# A minibinder for a *Methanoculleus* ABM domain-containing protein

Target (possibly one domain of the protein): MVVARMSVWKFKSGRRESAFNAIEQIKANAQKTDGFMGHLFLMPQENPDSMTAISLWENEEAARSSMQGLFQEASRDLTEYISSPPEVTTYRVYSANVSDVRPQMAQPV

Starting minibinder, 69 residues: MEDLEPVPLTPETLEELREIANDPSDPLADFVKFVLKNAEKKGKEEVLGFLMRIVEWLKENPGYEVKGV

This is the structural model for those sequences.
Amino acid sequence: MVVARMSVWKFKSGRRESAFNAIEQIKANAQKTDGFMGHLFLMPQENPDSMTAISLWENEEAARSSMQGLFQEASRDLTEYISSPPEVTTYRVYSANVSDVRPQMAQPV
Amino acid sequence: MEDLEPVPLTPETLEELREIANDPSDPLADFVKFVLKNAEKKGKEEVLGFLMRIVEWLKENPGYEVKGV
């Protein structure tokens, strides 16, 4: 079951863009992490001190392992730029009704 | 509940994701391409409905600069 981690980062005033080199390193490290499925950073223009990160992991073990390693290192690398600890929420990614209906499109009645 | 629900996986949904992945001018192209590749390789199609919901939400909320893989 795929797991999504959403984290909200609050930057010190005017410091978000200063963190971009560190963020690129975090992206590179994530690509080397077992179970990584993708990473997205959302930078709202109307709220220049905020960033939302979404990461996708192939299962709960990969998500948990990355929380203990990759995420802790990322939080440390961003400490000088942020005004507070990131707010983290973890989601199990369910297919709505689609995953319960396996692809059996070619099955006649 | 106001949270995002996954988009149902239909042939149209998959085609839209592929179109995004193959459009280098789309800021989501690299992210969508990467997730599609992993979902296929690992047999994790459940992520694609969630991926499409993110795409739709960003189209409805255009004020984000996006950085992806």

The site lay largely on the target's strands, including the stretch from Met37 to Pro44, along with Val2, Leu56 and Glu58. The binder's second and third helices rested against this surface, and its C-terminal strand formed backbone hydrogen bonds with target His39, Phe41 and Met43, near the helix bearing target Phe20.

All structures and binding outcomes here were computed, not measured. Each round started from the best design so far and was compared with it. Residues are the binder's unless assigned to the target.

## Round 1: Leu58→Phe + Lys67→Met

This pair was predicted to be neutral and was not kept. Phe58 touched target Leu42, as leucine had. Met67 extended the lysine's packing to target Ile23 and Glu24, but Val66 lost its contacts and Gly68 its hydrogen bond to target Lys27, possibly cancelling any gain.

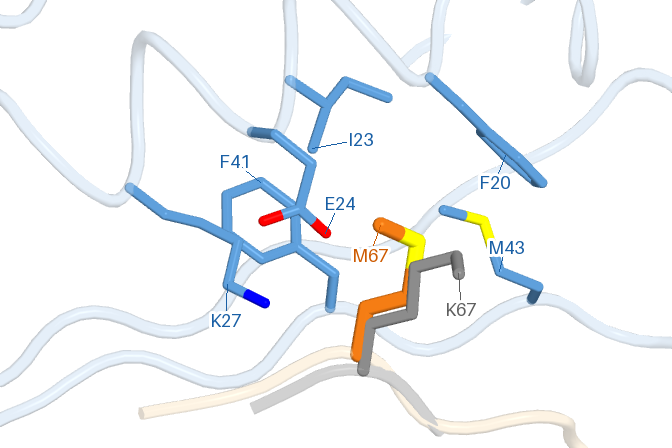
Lys67→Met near target Phe20, Ile23 and Met43, with the old side chain gray, the new one orange and target residues blue. Each close-up shows one of several predicted models, with close polar atoms joined by dashes; the text counts only contacts that most of the models share.

## Round 2: Thr13→Val + Lys42→Arg + Lys67→Met

The design ranked higher, and all three substitutions were carried forward. Arg42 kept the lysine's salt bridge to target Glu58, packed against target Gly35 and Met37, and hydrogen-bonded to the target's Phe36 backbone. Arginine's broad guanidinium group can serve several partners at once, making it a plausible, though unisolated, contributor. Met67 lay against target Phe20 and Glu24, and position 13 made no lasting contact.

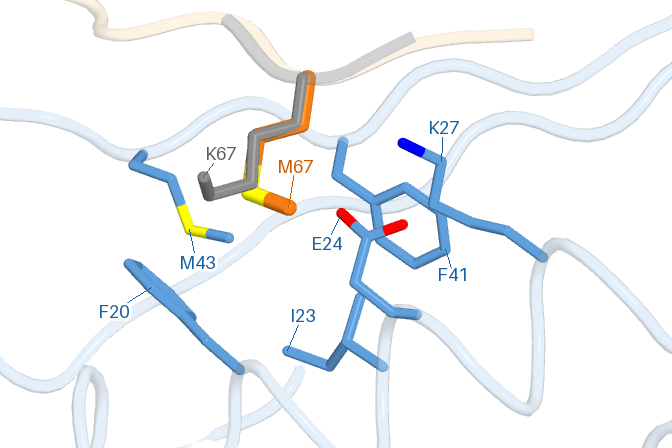
Lys67→Met among target Phe20, Glu24 and Phe41.

## Round 3: Pro8→Glu + Arg53→Tyr + Tyr64→Ala + Met67→Phe

The calculation strongly disfavored this set. Tyr64 had covered target Leu42 and Pro44, whereas alanine's methyl group hardly reached the target, a likely cost. Phe67 traded target Phe20 and Glu24 for neighbors including Ile23 and Met43. Positions 8 and 53 had little or no contact.

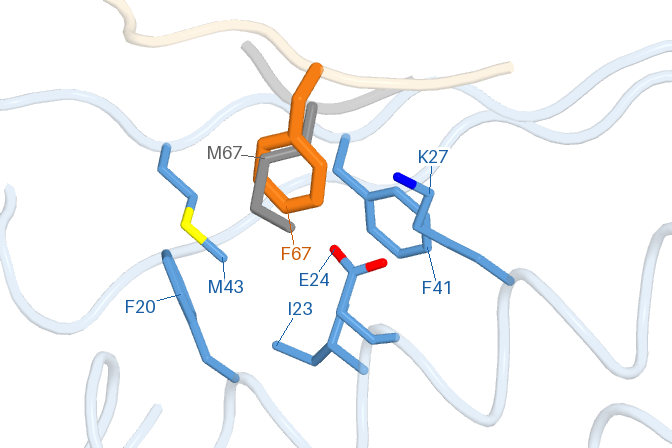
Met67→Phe beside target Phe20, Ile23, Lys27 and Met43.

## Round 4: Phe34→Ala + Arg53→Ile + Gly63→Val + Tyr64→Pro

This variant ranked far lower. It could not be placed reliably on the target, so its contacts are unknown. It gave up the rings that had covered target Phe36 to Gly38 (Phe34) and target Leu42 and Pro44 (Tyr64). Valine and proline may also have strained the entry to the binder's strand.

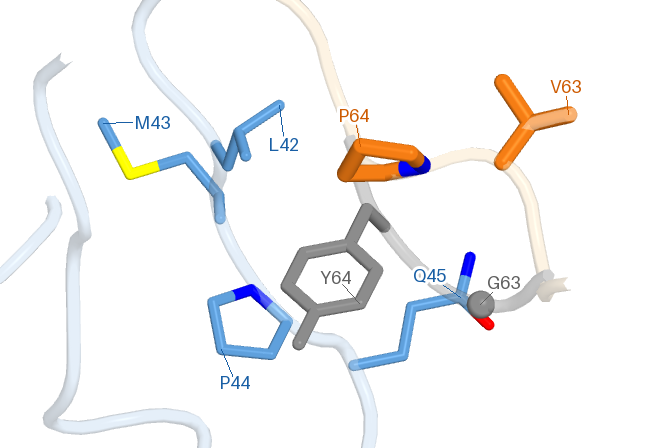
Tyr64→Pro + Gly63→Val by target Leu42, Pro44 and Gln45.

## Round 5: Pro6→Arg + Arg53→Lys + Tyr64→Ile + Met67→Trp

These substitutions were predicted to impair binding severely. The contacts do not readily explain why: Ile64 still met target Leu42 and Pro44, and Trp67 spread along the target helix, although Val66 left target Leu40. Isoleucine may cover less surface than a flat ring, or tryptophan may be too bulky. Neither Arg6 nor Lys53 engaged the target.

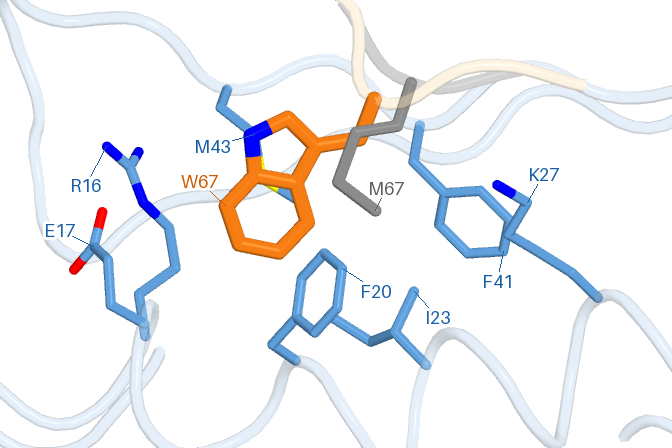
Met67→Trp near target Glu17, Phe20, Ile23 and Met43.

## Round 6: Ala39→Val + Arg42→Lys + Glu46→Asp + Val47→Ala

The design was predicted to bind more weakly. Lys42 retained the salt bridge but none of arginine's other contacts, and the smaller Ala47 no longer reached target Leu56. Asp46 shifted from target Val2 toward Tyr94 and the Ser95 backbone, while position 39 still only grazed target Met37. Lost packing at several sites may have added up.

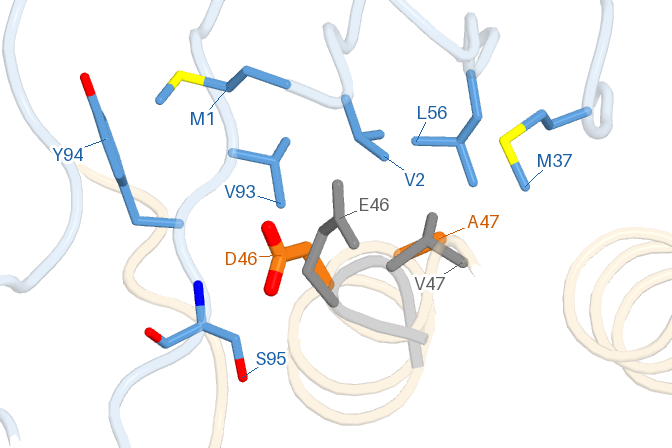
Glu46→Asp + Val47→Ala near target Val2, Leu56 and Ser95.

## Round 7: Glu2→Lys + Ile20→Val + Glu65→Ile + Val66→Ile

The calculation favored this set, which became the best design so far. Ile65 preserved the backbone bond and packing with target Met43 and added target Gln45, while position 66 switched from target Leu40 to Leu42. Tyr64 and Met67 also gained contact with target Met43. Isoleucine suits strands and may have settled this one more snugly. Positions 2 and 20 had no consistent target partner.

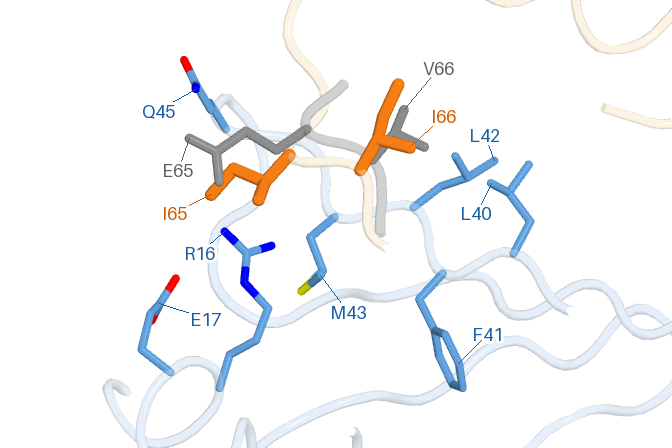
Glu65→Ile + Val66→Ile along target Leu40, Leu42, Met43 and Gln45.

## Round 8: Glu5→Gln + Phe31→Gln + Ile54→Leu

This combination was predicted to be highly deleterious. Phe31 had spanned target Gly38, His39, Leu40 and Leu56, but glutamine retained only Leu40. A polar amide is probably a poor replacement for a ring on this largely nonpolar patch. Leu54 packed against the target's Ile54, and position 5 stayed out of contact.

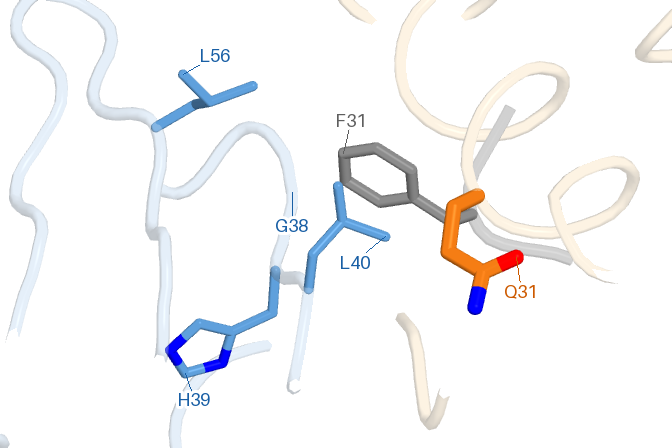
Phe31→Gln facing target Gly38, His39, Leu40 and Leu56.

## Round 9: Arg42→Val + Gly63→Pro

The pair ranked much lower. Val42 still touched target Glu58 but, being short and uncharged, lost the salt bridge and the reach to target Gly35 through Met37. Pro63 kept the backbone bond to target Gln45, though its rigidity may have carried a separate cost.

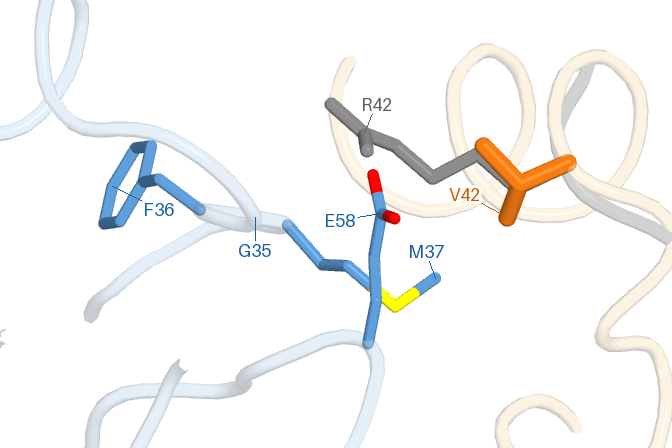
Arg42→Val near target Gly35, Phe36, Met37 and Glu58.

## Round 10: Lys37→Glu + Arg53→Ala

Both substitutions were retained, as together they were predicted to improve binding. Neither position held a steady target contact before or after, and the only addition was Pro6 against target Met105. An indirect effect of charge or helix stability is possible, but the contacts leave the gain unexplained.

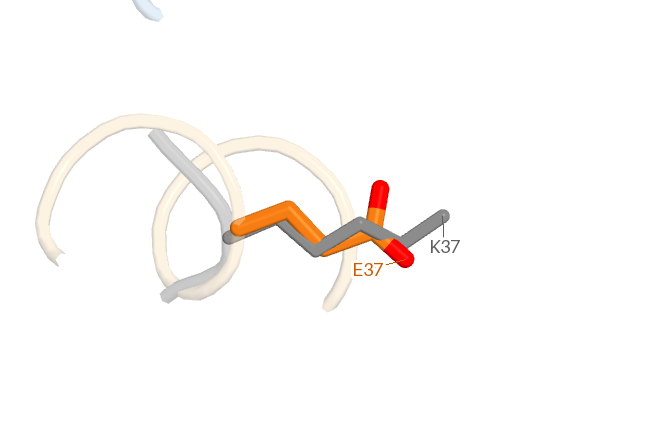
Lys37→Glu, with no target residue close enough to be drawn.

## Round 11: Glu46→Asn + Phe50→Tyr

The ranking was essentially unchanged, and the pair was set aside. Asn46 lost glutamate's hydrogen bond to the target's Val2 backbone. Tyr50 stayed on target Leu56 and Val93, left target Ala4 and Met105, and hydrogen-bonded to target Tyr91. The losses and gains may have balanced.

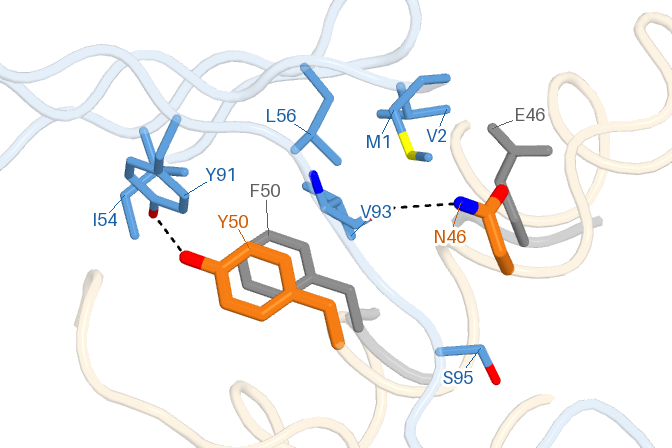
Phe50→Tyr + Glu46→Asn near target Val2, Leu56, Tyr91 and Val93.

## Round 12: Val35→Thr + Arg42→Pro + Phe50→Tyr

Much weaker binding was predicted. Pro42 lost all of arginine's contacts and may have distorted its helix, even though Lys41 took over the salt bridge to target Glu58. Thr35 exchanged packing on target Leu56 for a hydrogen bond to the target's Met37 backbone. Tyr50, tolerated in round 11, lacked its bond to target Tyr91 here.

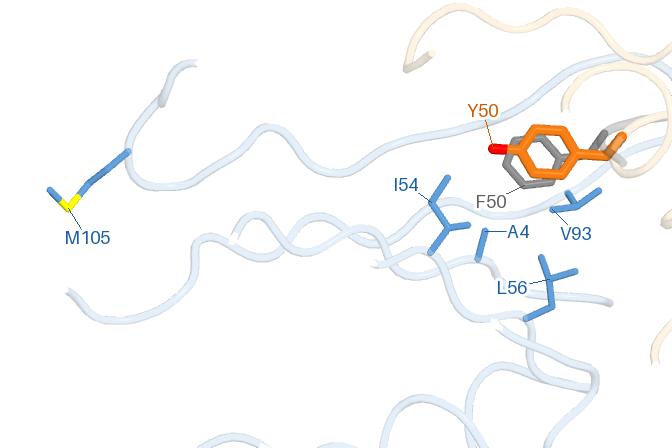
Phe50→Tyr near target Ala4, Leu56 and Val93.

## Round 13: Lys2→Gln + Ile54→Val + Gly63→Val

This set was heavily disfavored by the calculation. Positions 2 and 54 only brushed the target before and after, and Val63 kept the backbone bond to target Gln45. Met1, Pro6 and Ile65 lost some packing, which hardly explains so large a drop. Since proline and valine at 63 both accompanied steep falls, this loop may need a backbone shape that glycine adopts more easily.

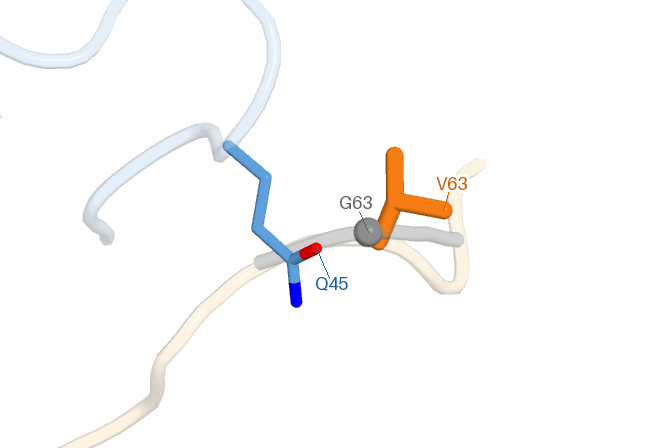
Gly63→Val next to target Gln45.

## Round 14: Glu45→Lys + Glu56→Gln + Ile65→Glu + Ile66→Val

The variant ranked about level and was not adopted. Glu65 lost isoleucine's packing and sat near the like-charged target Glu17, but kept its backbone bond to target Met43. Val66 touched both target Leu40 and Leu42, and positions 45 and 56 had no stable contacts. Reversing round 7's strand substitutions thus cost little here, cautioning against crediting them with that gain.

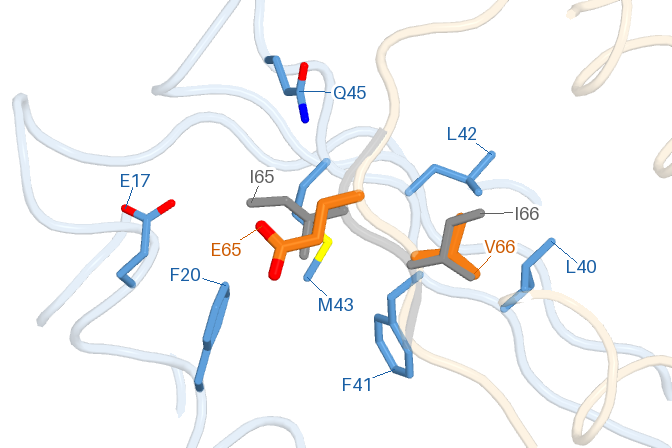
Ile65→Glu + Ile66→Val near target Glu17, Leu40, Leu42 and Met43.

## Round 15: Pro8→Ser + Phe34→Tyr + Tyr64→Gly

A large loss of binding was predicted. Tyr34 reproduced phenylalanine's contacts with target Gln31 and Phe36 to Gly38, and Ser8 remained peripheral. Gly64, lacking a side chain, gave up the packing on target Leu42, Met43 and Pro44, and Gly63 lost its bond to target Gln45. Removing Tyr64 was the likeliest cause.

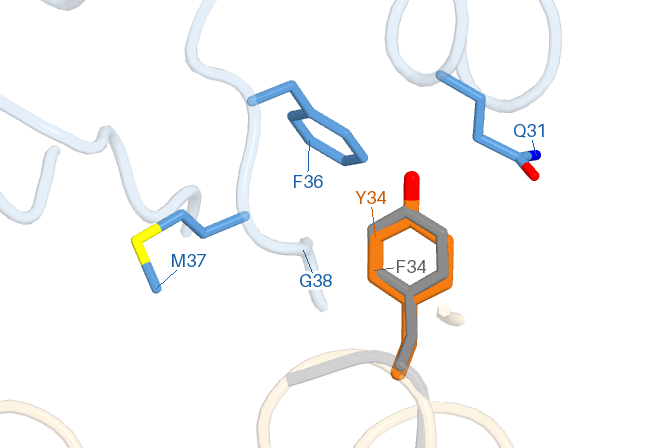
Phe34→Tyr against target Gln31, Phe36, Met37 and Gly38.

## Round 16: Leu4→Phe + Phe31→Asp

The design ranked far below the best design so far. Phe4 gained contact with target Met6, but Asp31, like glutamine earlier, held only target Leu40. Putting a short, charged side chain on this nonpolar surface probably added a desolvation penalty to the lost packing.

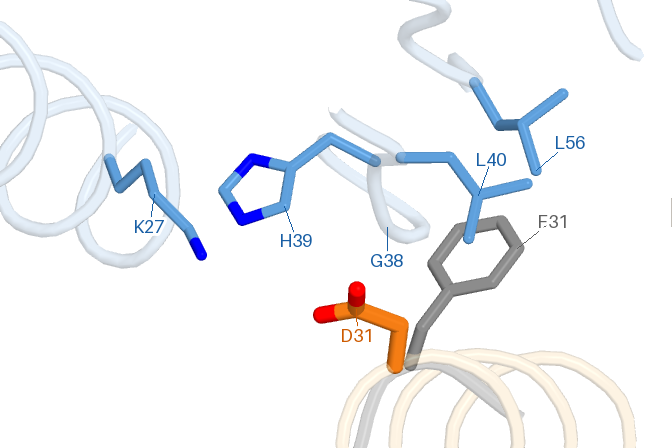
Phe31→Asp near target Gly38, His39, Leu40 and Leu56.

## Round 17: Phe31→Met + Glu46→Asp

This pair was predicted to be deleterious, though less so than the variants with Gln31 or Asp31. Met31 retained target His39 and Leu40 but missed Gly38 and Leu56, suggesting that a flexible nonpolar chain only partly replaces the ring. The shorter Asp46 lost its packing and hydrogen bond with target Val2, touching target Ser95 instead.

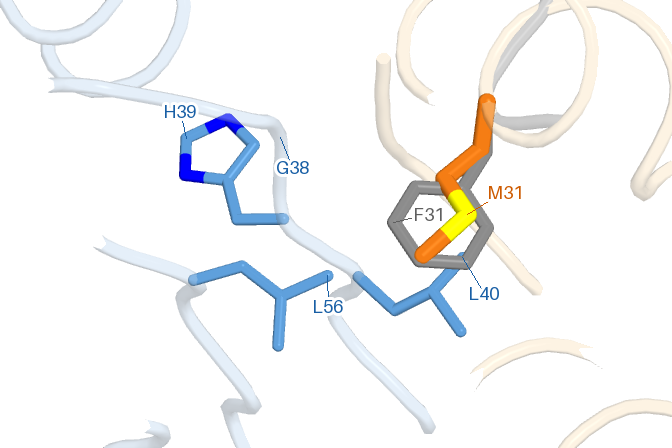
Phe31→Met facing target Gly38, His39, Leu40 and Leu56.

## The final design

The best design overall came from round 10 and combined the substitutions of rounds 2, 7 and 10. It ranked far higher than the start, with a confidently predicted interface.

Final sequence: MKDLEPVPLTPEVLEELREVANDPSDPLADFVKFVLENAEKRGKEEVLGFLMAIVEWLKENPGYIIMGV

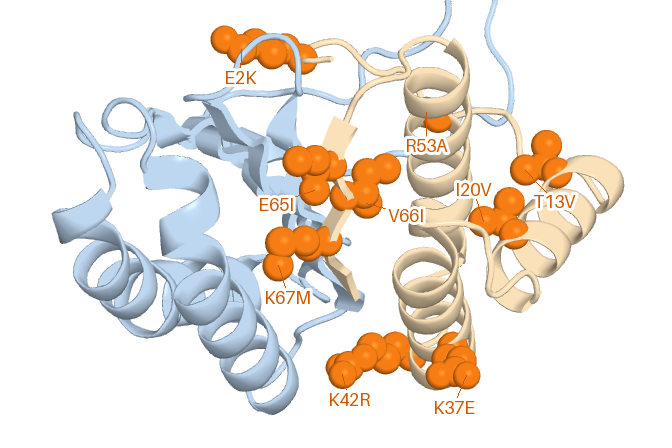
The final complex, with the target pale blue, the binder pale orange and side chains that differ from the start as orange spheres.

## What this target wants from a binder

The predictions favor aromatic rings across the target's strands: Phe31 over target Gly38 to Leu40 and Leu56, Tyr64 over target Leu42 to Pro44, and rings at 34 and 50. Nonpolar Val35 and Val47 complete the packing around target Leu56. At the edge, they favor Arg42 pairing with target Glu58, and glutamate over aspartate at 46, by target Val2. They also favor a strand bonded to the target's backbone, entered through Gly63, with Met67 against the helix at target Phe20. Positions 65 and 66 appear more permissive.

The calculations argue against polar or charged residues at 31, replacing Tyr64 with nonaromatic residues, valine or proline at 42 or 63, and shrinking Val47. Because every round combined substitutions, these preferences are inferences, strongest where a pattern recurred, as at positions 31, 42, 63 and 64.